# Reshaping a nanobody against the ParE toxin

The target is ParE, a plasmid stabilization protein from Gammaproteobacteria.

Target sequence: MRLKFTHESFNDLVRLREFIAEKNPSAAEKYARKLMSTIQNLIINPELGKILDEKPDVRELVAGNYIVRYSLRGDIIYILKVWHGKEYR

Starting nanobody: EVQLVESGGGLVQPGGSLRLSCTASGMIYDNYEMGWYRQAPGNQRELAATILVFGLTRYADSVKGRFTISRDKNTVYLQMNSLKPEDTAVYYCHLELIVSRYSSSHYWGQGTQVTVSS

This is the structural model for those sequences.
Amino acid sequence: MRLKFTHESFNDLVRLREFIAEKNPSAAEKYARKLMSTIQNLIINPELGKILDEKPDVRELVAGNYIVRYSLRGDIIYILKVWHGKEYR
Amino acid sequence: EVQLVESGGGLVQPGGSLRLSCTASGMIYDNYEMGWYRQAPGNQRELAATILVFGLTRYADSVKGRFTISRDKNTVYLQMNSLKPEDTAVYYCHLELIVSRYSSSHYWGQGTQVTVSS
Repeated sequence: MRLKFTHESFNDLVRLREFIAEKNPSAAEKYARKLMSTIQNLIINPELGKILDEKPDVRELVAGNYIVRYSLRGDIIYILKVWHGKEYR
Repeated sequence: EVQLVESGGGLVQPGGSLRLSCTASGMIYDNYEMGWYRQAPGNQRELAATILVFGLTRYADSVKGRFTISRDKNTVYLQMNSLKPEDTAVYYCHLELIVSRYSSSHYWGQGTQVTVSS
């Protein structure tokens, strides 16, 4: 399995890192590493995320405070969207 | 318009090293993957190495441990060590601009010859 990031998910990840870095630069790097490690784990465990009822070709994975939406197409894992949950802790 | 400018090919002896470079310009989005494909005479073009967004790398099995891909902004480098005669090919810089899971554009350099021969 190979990872690919769509234009939207790439911008999501850039925006999330910038938002956290504005408030706490060292936390931004830690969150980016942890989030990326979780996304990379999909290479080994591509079916880890829950299938969406309304979009059966789309899966969601909860990674701490983040939600990763992705799709499997052949040997490729497309990362579609990444966002922070609406509840802040 | 996306343009790819390659350099660094040549003739080396077995066991030698070469470094390829490719500079990209004209992209309208920042999320692009770059890499190197190679084509020997009579063969299909095949992946050698890619570098994904956020620094993730992927290599063909035949070059693992000998080739190293790296990226500095819009320039990608391929360090080729311990070269073998079977590495002889035209090496093409490749850029993939990924819009969605259904839409991407592929761009290719003009190719640079790498020849490994005694």

Every structure and outcome here comes from computer modelling, with nothing measured. Residues are numbered sequentially along each chain, without an antibody numbering scheme.

The nanobody starts with all three CDR loops on ParE. CDR1 lies against the target's helical H7 and F10. CDR2 covers a greasy patch formed by target L3, F5, F10, L13 and M36. CDR3 pairs its backbone with target H7, forms salt bridges to K4 and D57, and reaches the strand residues R73, Y78 and L80. Each mutant is built from, and compared with, the best design so far: the incumbent.

## 1. N31L and F54K

Binder N31 hydrogen-bonds to target H7 and the F5 backbone, while binder F54 nestles among target F5, F10, L13 and M36. With both replaced, predicted binding is greatly reduced, and no reliable pose emerges. Leucine cannot make the side-chain hydrogen bonds, and lysine brings charge to an oily patch; either could be responsible.

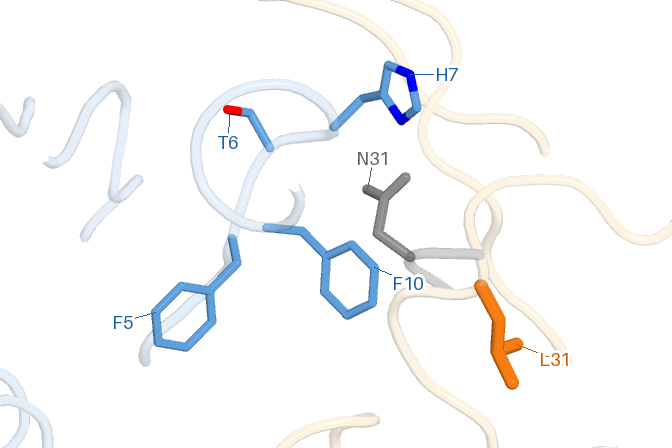
N31L overlaid on the earlier pose near target F5, T6, H7 and F10, with the old side chain gray, the new orange and the target blue. Here and below, any dashes link polar atoms that lie close in one sampled model; the discussion ignores those that don't recur across predictions.

## 2. Y102F

Binder Y102, in CDR3, rests on target R73. The mutant outperforms in silico and becomes the incumbent. F102 keeps R73 and adds target Y78 and L80, suggesting that the ring settles more easily onto this hydrophobic surface without its hydroxyl.

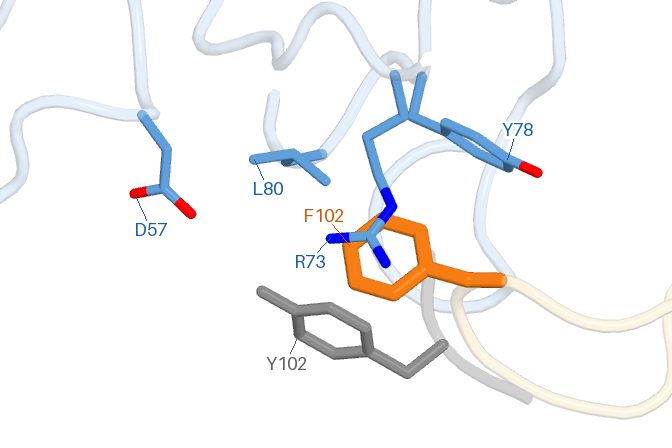
Y102F with target D57, R73, Y78 and L80.

## 3. N31D

Binder N31 sits against target H7 and F10 and bonds to the F5 backbone. Aspartate makes a far poorer predicted binder, with no dependable placement. It has asparagine's shape but cannot donate a side-chain hydrogen bond, which may matter in this arrangement of the loops.

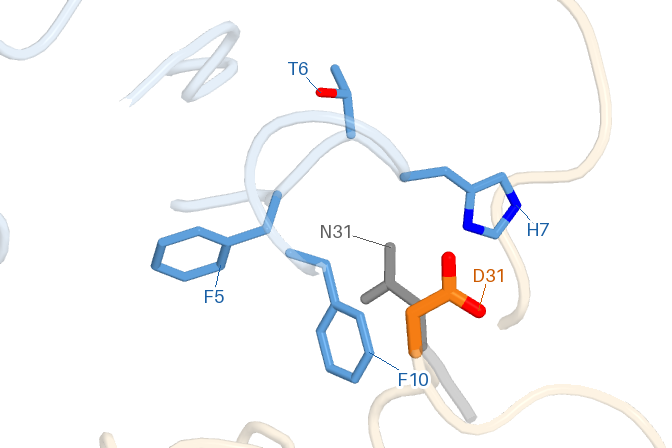
N31D overlaid on the earlier pose near target F5, T6, H7 and F10.

## 4. D30T, V99H and S104P

Binder D30 leans on target F10, while binder V99 and S104 graze target H7 and K4, respectively. This mutant is far inferior by the score. None of the new residues holds a contact, and the pose shifts, pulling binder F54 off target F10. Proline may distort CDR3, though its effect is not isolated.

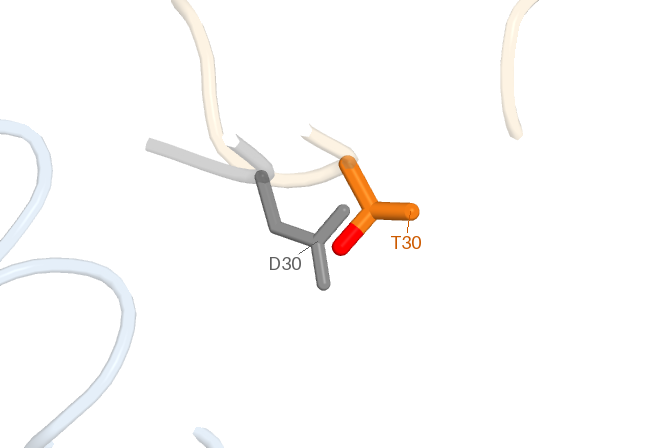
D30T, with the old binder overlaid on the new pose and no target residue close enough to draw.

## 5. R101Q

In the incumbent's model, binder R101 lies against target T6. Predicted binding is essentially unchanged, so the incumbent stays. Glutamine touches T6 too, implying that the positive charge contributes little here.

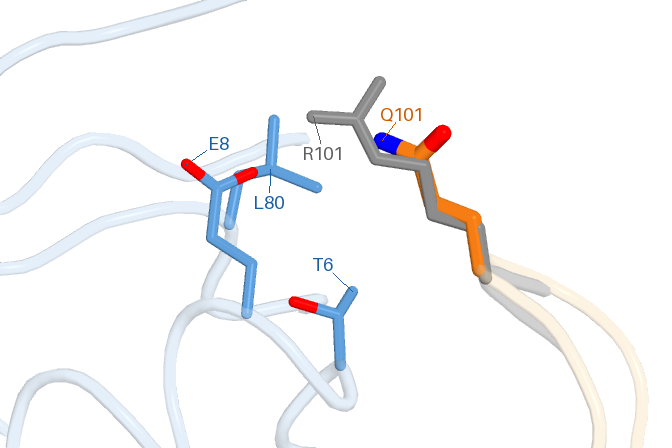
R101Q with target T6, E8 and L80.

## 6. S104G

Binder S104 only brushes target K4. The mutant underperforms badly in silico and finds no convincing pose. So faint a contact cannot explain this; perhaps glycine leaves CDR3 too flexible.

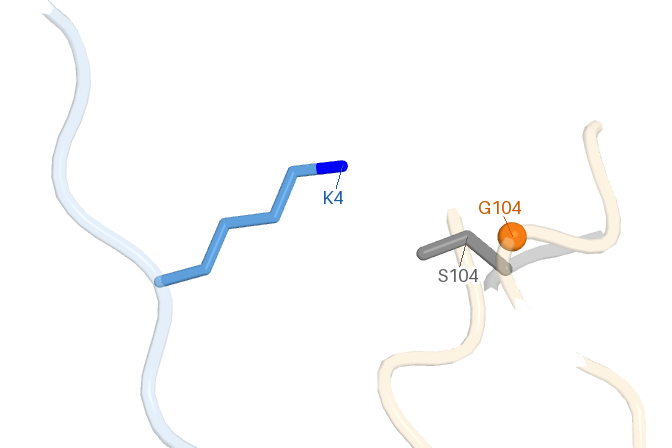
S104G overlaid on the earlier pose near target K4.

## 7. N31D, L97W and R101Q

Binder N31 bonds to the target's F5 backbone, binder L97 has no stable contact, and binder R101 touches target T6. Predicted binding is improved, and all three replacements are carried forward.

W97 now lies against target H7, and D31 hydrogen-bonds to that same histidine. Q101 settles on target R73, Y78 and L80, its backbone bonding to R73, while binder E33 gains a salt bridge to target K4. Alone, N31D was very damaging and R101Q neutral, so the tryptophan may enable an arrangement that suits them, although it is never tested by itself.

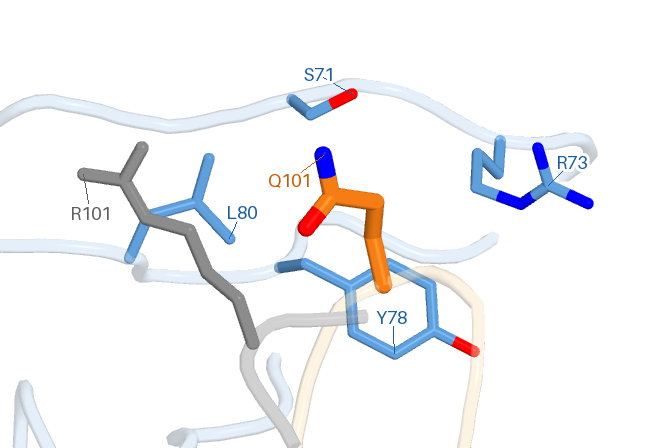
R101Q with target S71, R73, Y78 and L80, the old binder overlaid on the new pose.

## 8. D31M and L56R

Binder D31 bonds to target H7, and binder L56 covers target F5, M36 and Q40. The result is a much poorer predicted binder. M31 leaves H7, touching target F10, N11 and V14, while R56 bonds to Q40 but loses F5. The new hydrogen bond apparently cannot repay these losses.

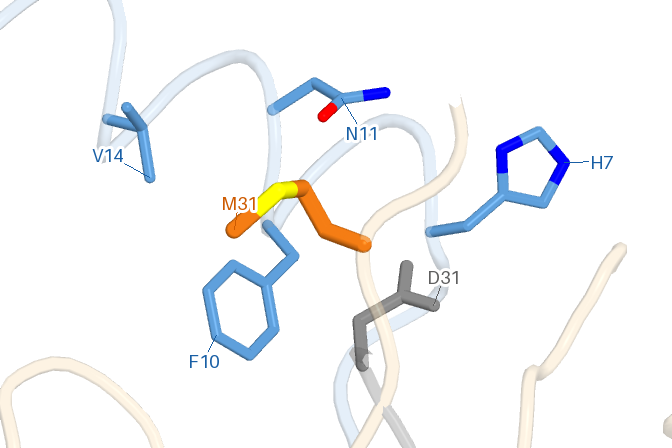
D31M with target H7, F10, N11 and V14.

## 9. D30L, L52P and E96N

Binder D30 skims target F10, binder L52 meets target L3, and binder E96 forms a salt bridge with target K4. Predicted binding is sharply reduced, and the model cannot place the nanobody with confidence. Losing the charge pair or kinking CDR2 with proline could each account for it.

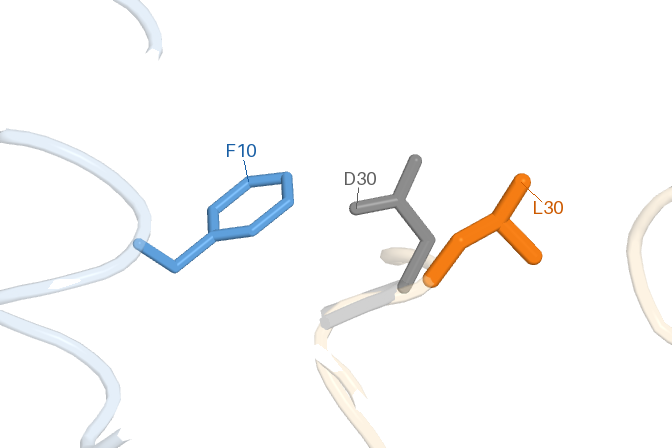
D30L overlaid on the earlier pose near target F10.

## 10. Y29V and L56P

Binder Y29 rests on target H7, and binder L56 spans target F5, M36 and Q40. By the score, the mutant is far inferior. V29 loses touch with ParE, P56 only grazes Q40, and binder V53 slips off target F5. Weakened CDR2 packing is a plausible cause.

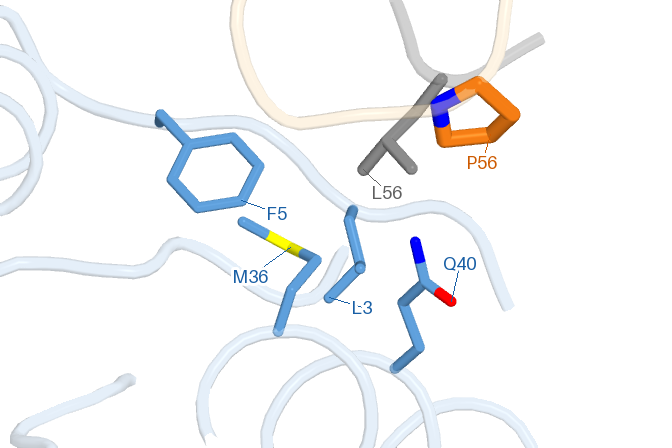
L56P with target L3, F5, M36 and Q40.

## 11. D31N and L52S

Binder D31 bonds to target H7, while binder L52 contacts target L3. The mutant underperforms in silico. N31 preserves the H7 bond, but S52 makes no lasting contact, and binder V53 and F54 lose target F5 and V14, respectively. That points tentatively to the small, polar serine loosening CDR2.

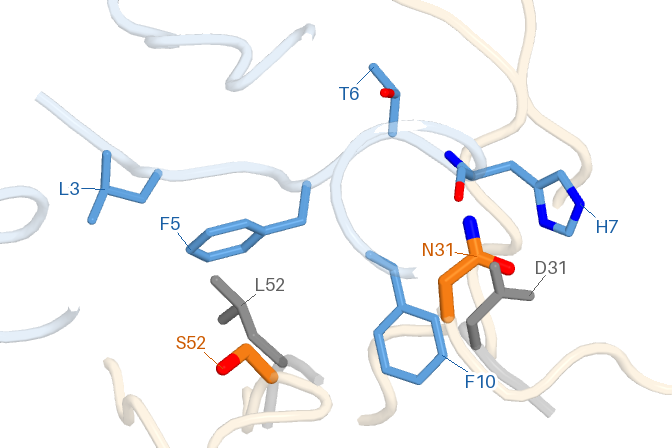
D31N and L52S with target L3, F5, T6, H7 and F10.

## 12. Y29N and W97Y

Binder Y29 and W97 both lie against target H7. This mutant is superior by the score and takes over as incumbent. N29 makes no steady contact, but Y97 both presses on H7 and hydrogen-bonds to it. Binder D31 adds a bond to target N11, and binder E33 trades its K4 salt bridge for a bond to the target's F5 backbone.

The richer polar network probably helps, though neither replacement is isolated. The ring at binder 29 appears dispensable, which casts more suspicion on proline in mutant 10.

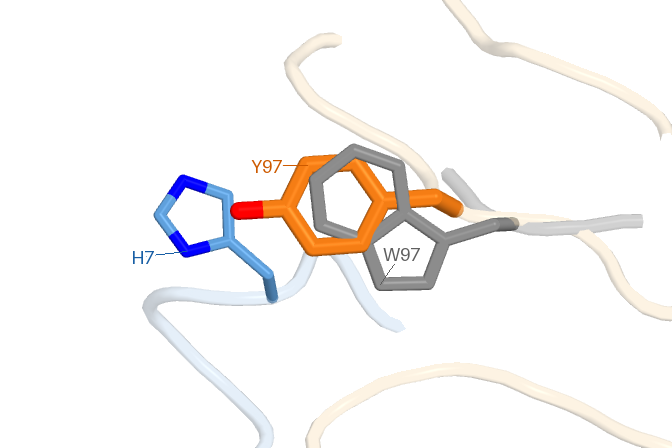
W97Y with target H7.

## 13. L56Y and Q101M

Binder L56 touches target M36 and Q40, while binder Q101 lies across target S71, R73, Y78 and L80. Predicted binding is greatly reduced, leaving no trustworthy pose. Tyrosine may crowd the target helix, or methionine may suit the partly polar strand surface less well.

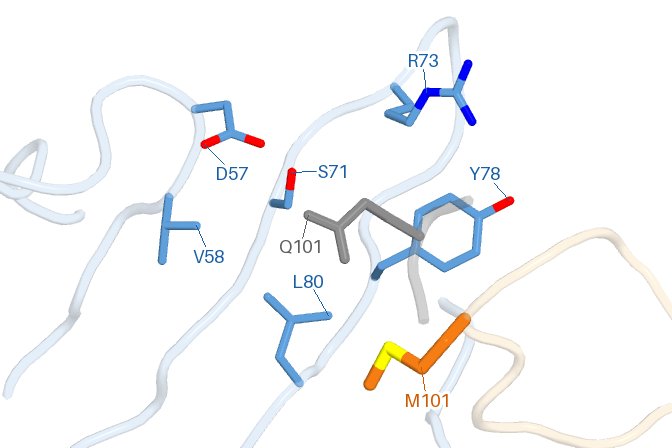
Q101M overlaid on the earlier pose near target D57, V58, S71, R73, Y78 and L80.

## 14. L52T, R58K and Y97V

Binder L52 contacts target F5, binder R58 sits near the like-charged target R2, and binder Y97 bonds to target H7. Together the replacements give a far poorer predicted binder. T52 moves to target F10, K58 stays beside R2, and V97 touches H7 without a hydrogen bond. Losing that bond and the F5 packing may both contribute.

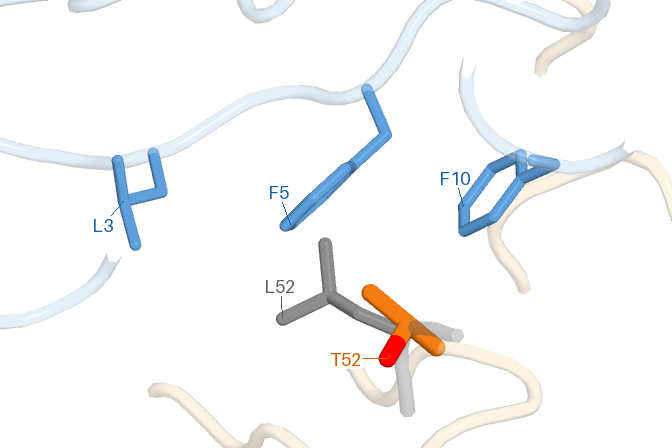
L52T with target L3, F5 and F10.

## 15. Y97Q

Binder Y97 offers target H7 both a ring and a hydroxyl. Glutamine underperforms heavily in silico, yielding no credible pose. Since glutamine can also hydrogen-bond, polarity alone seems insufficient: the ring's broad, rigid surface probably matters.

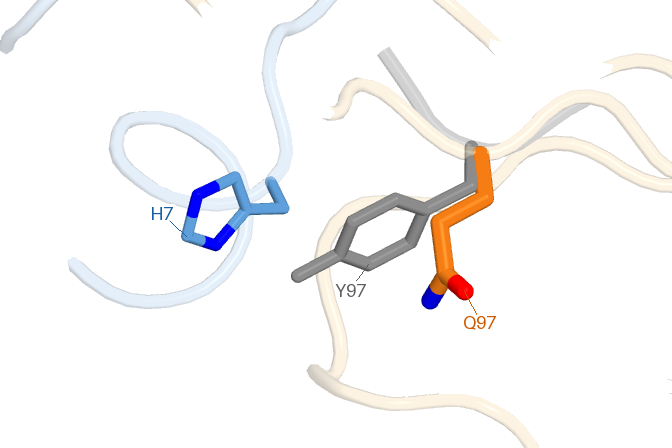
Y97Q overlaid on the earlier pose near target H7.

## 16. Y32H

Binder Y32 makes only glancing contact with target F10. The mutant is about level by the score and is not kept. Histidine touches F10 just as lightly, consistent with a peripheral position.

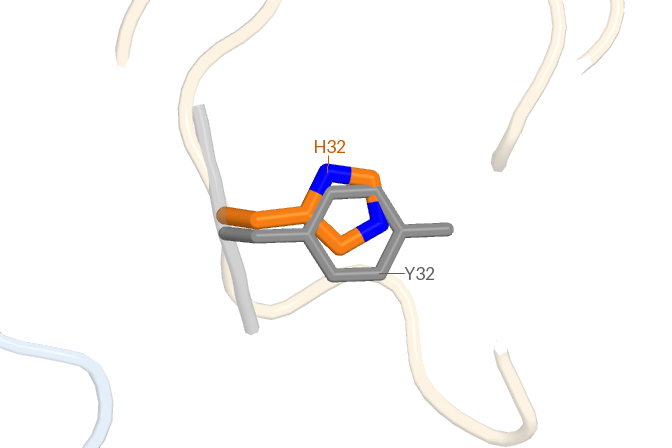
Y32H, with no target residue close enough to draw.

## 17. S100D

Binder S100 brushes target T6 and Y78. Predicted binding is effectively unchanged, and the incumbent remains. Aspartate makes the same faint contacts, so its charge seems to find neither partner nor penalty.

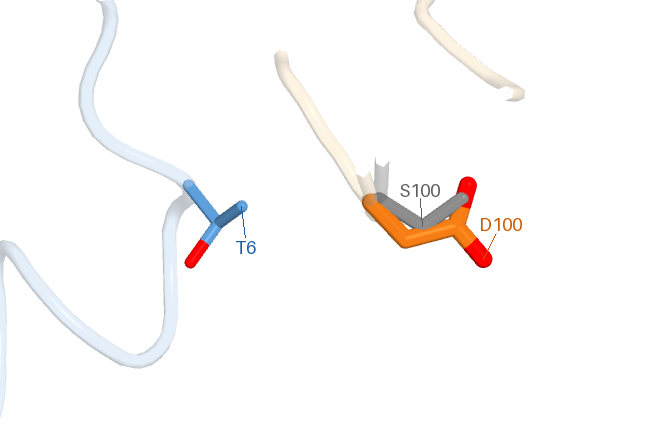
S100D with target T6.

## What ParE wants from a binder

The best design is mutant 12, a far better predicted binder than the start, with a confidently modelled interface. It carries Y29N, N31D, L97Y, R101Q and Y102F.

Final nanobody: EVQLVESGGGLVQPGGSLRLSCTASGMINDDYEMGWYRQAPGNQRELAATILVFGLTRYADSVKGRFTISRDKNTVYLQMNSLKPEDTAVYYCHLEYIVSQFSSSHYWGQGTQVTVSS

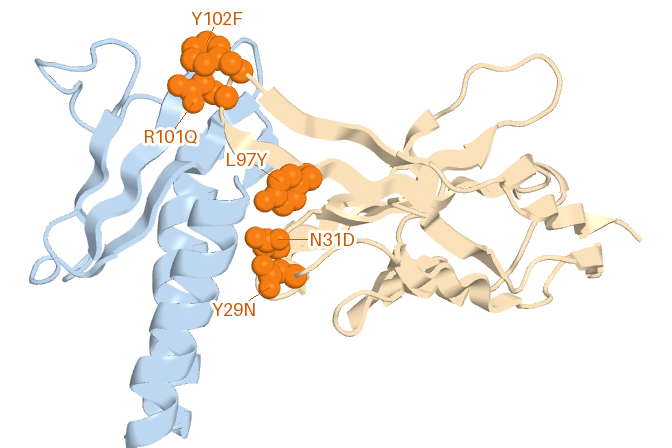
The final complex, with target pale blue, binder pale orange and side chains that differ from the start as orange spheres.

The predictions favor surrounding target H7 with an aromatic at binder 97, preferably tyrosine, a backbone pairing from binder I98, and a small hydrogen-bonding residue at binder 31. Aspartate there also reaches target N11, but fares well only alongside the remodelled CDR3.

They favor hydrophobic side chains at binder 52, 53, 54 and 56, covering target F5, F10, L13, V14 and M36. Binder E96 supplies a countercharge for target K4, while binder Q101 and F102 cover the strand surface around target R73.

Binder positions 32 and 100 tolerate the changes tried. The clearest things to avoid are glutamine at binder 97 and glycine at 104, despite the latter position's faint contact. Polar residues or proline in CDR2's hydrophobic positions also look unfavorable, though they were only tried in combination with other replacements.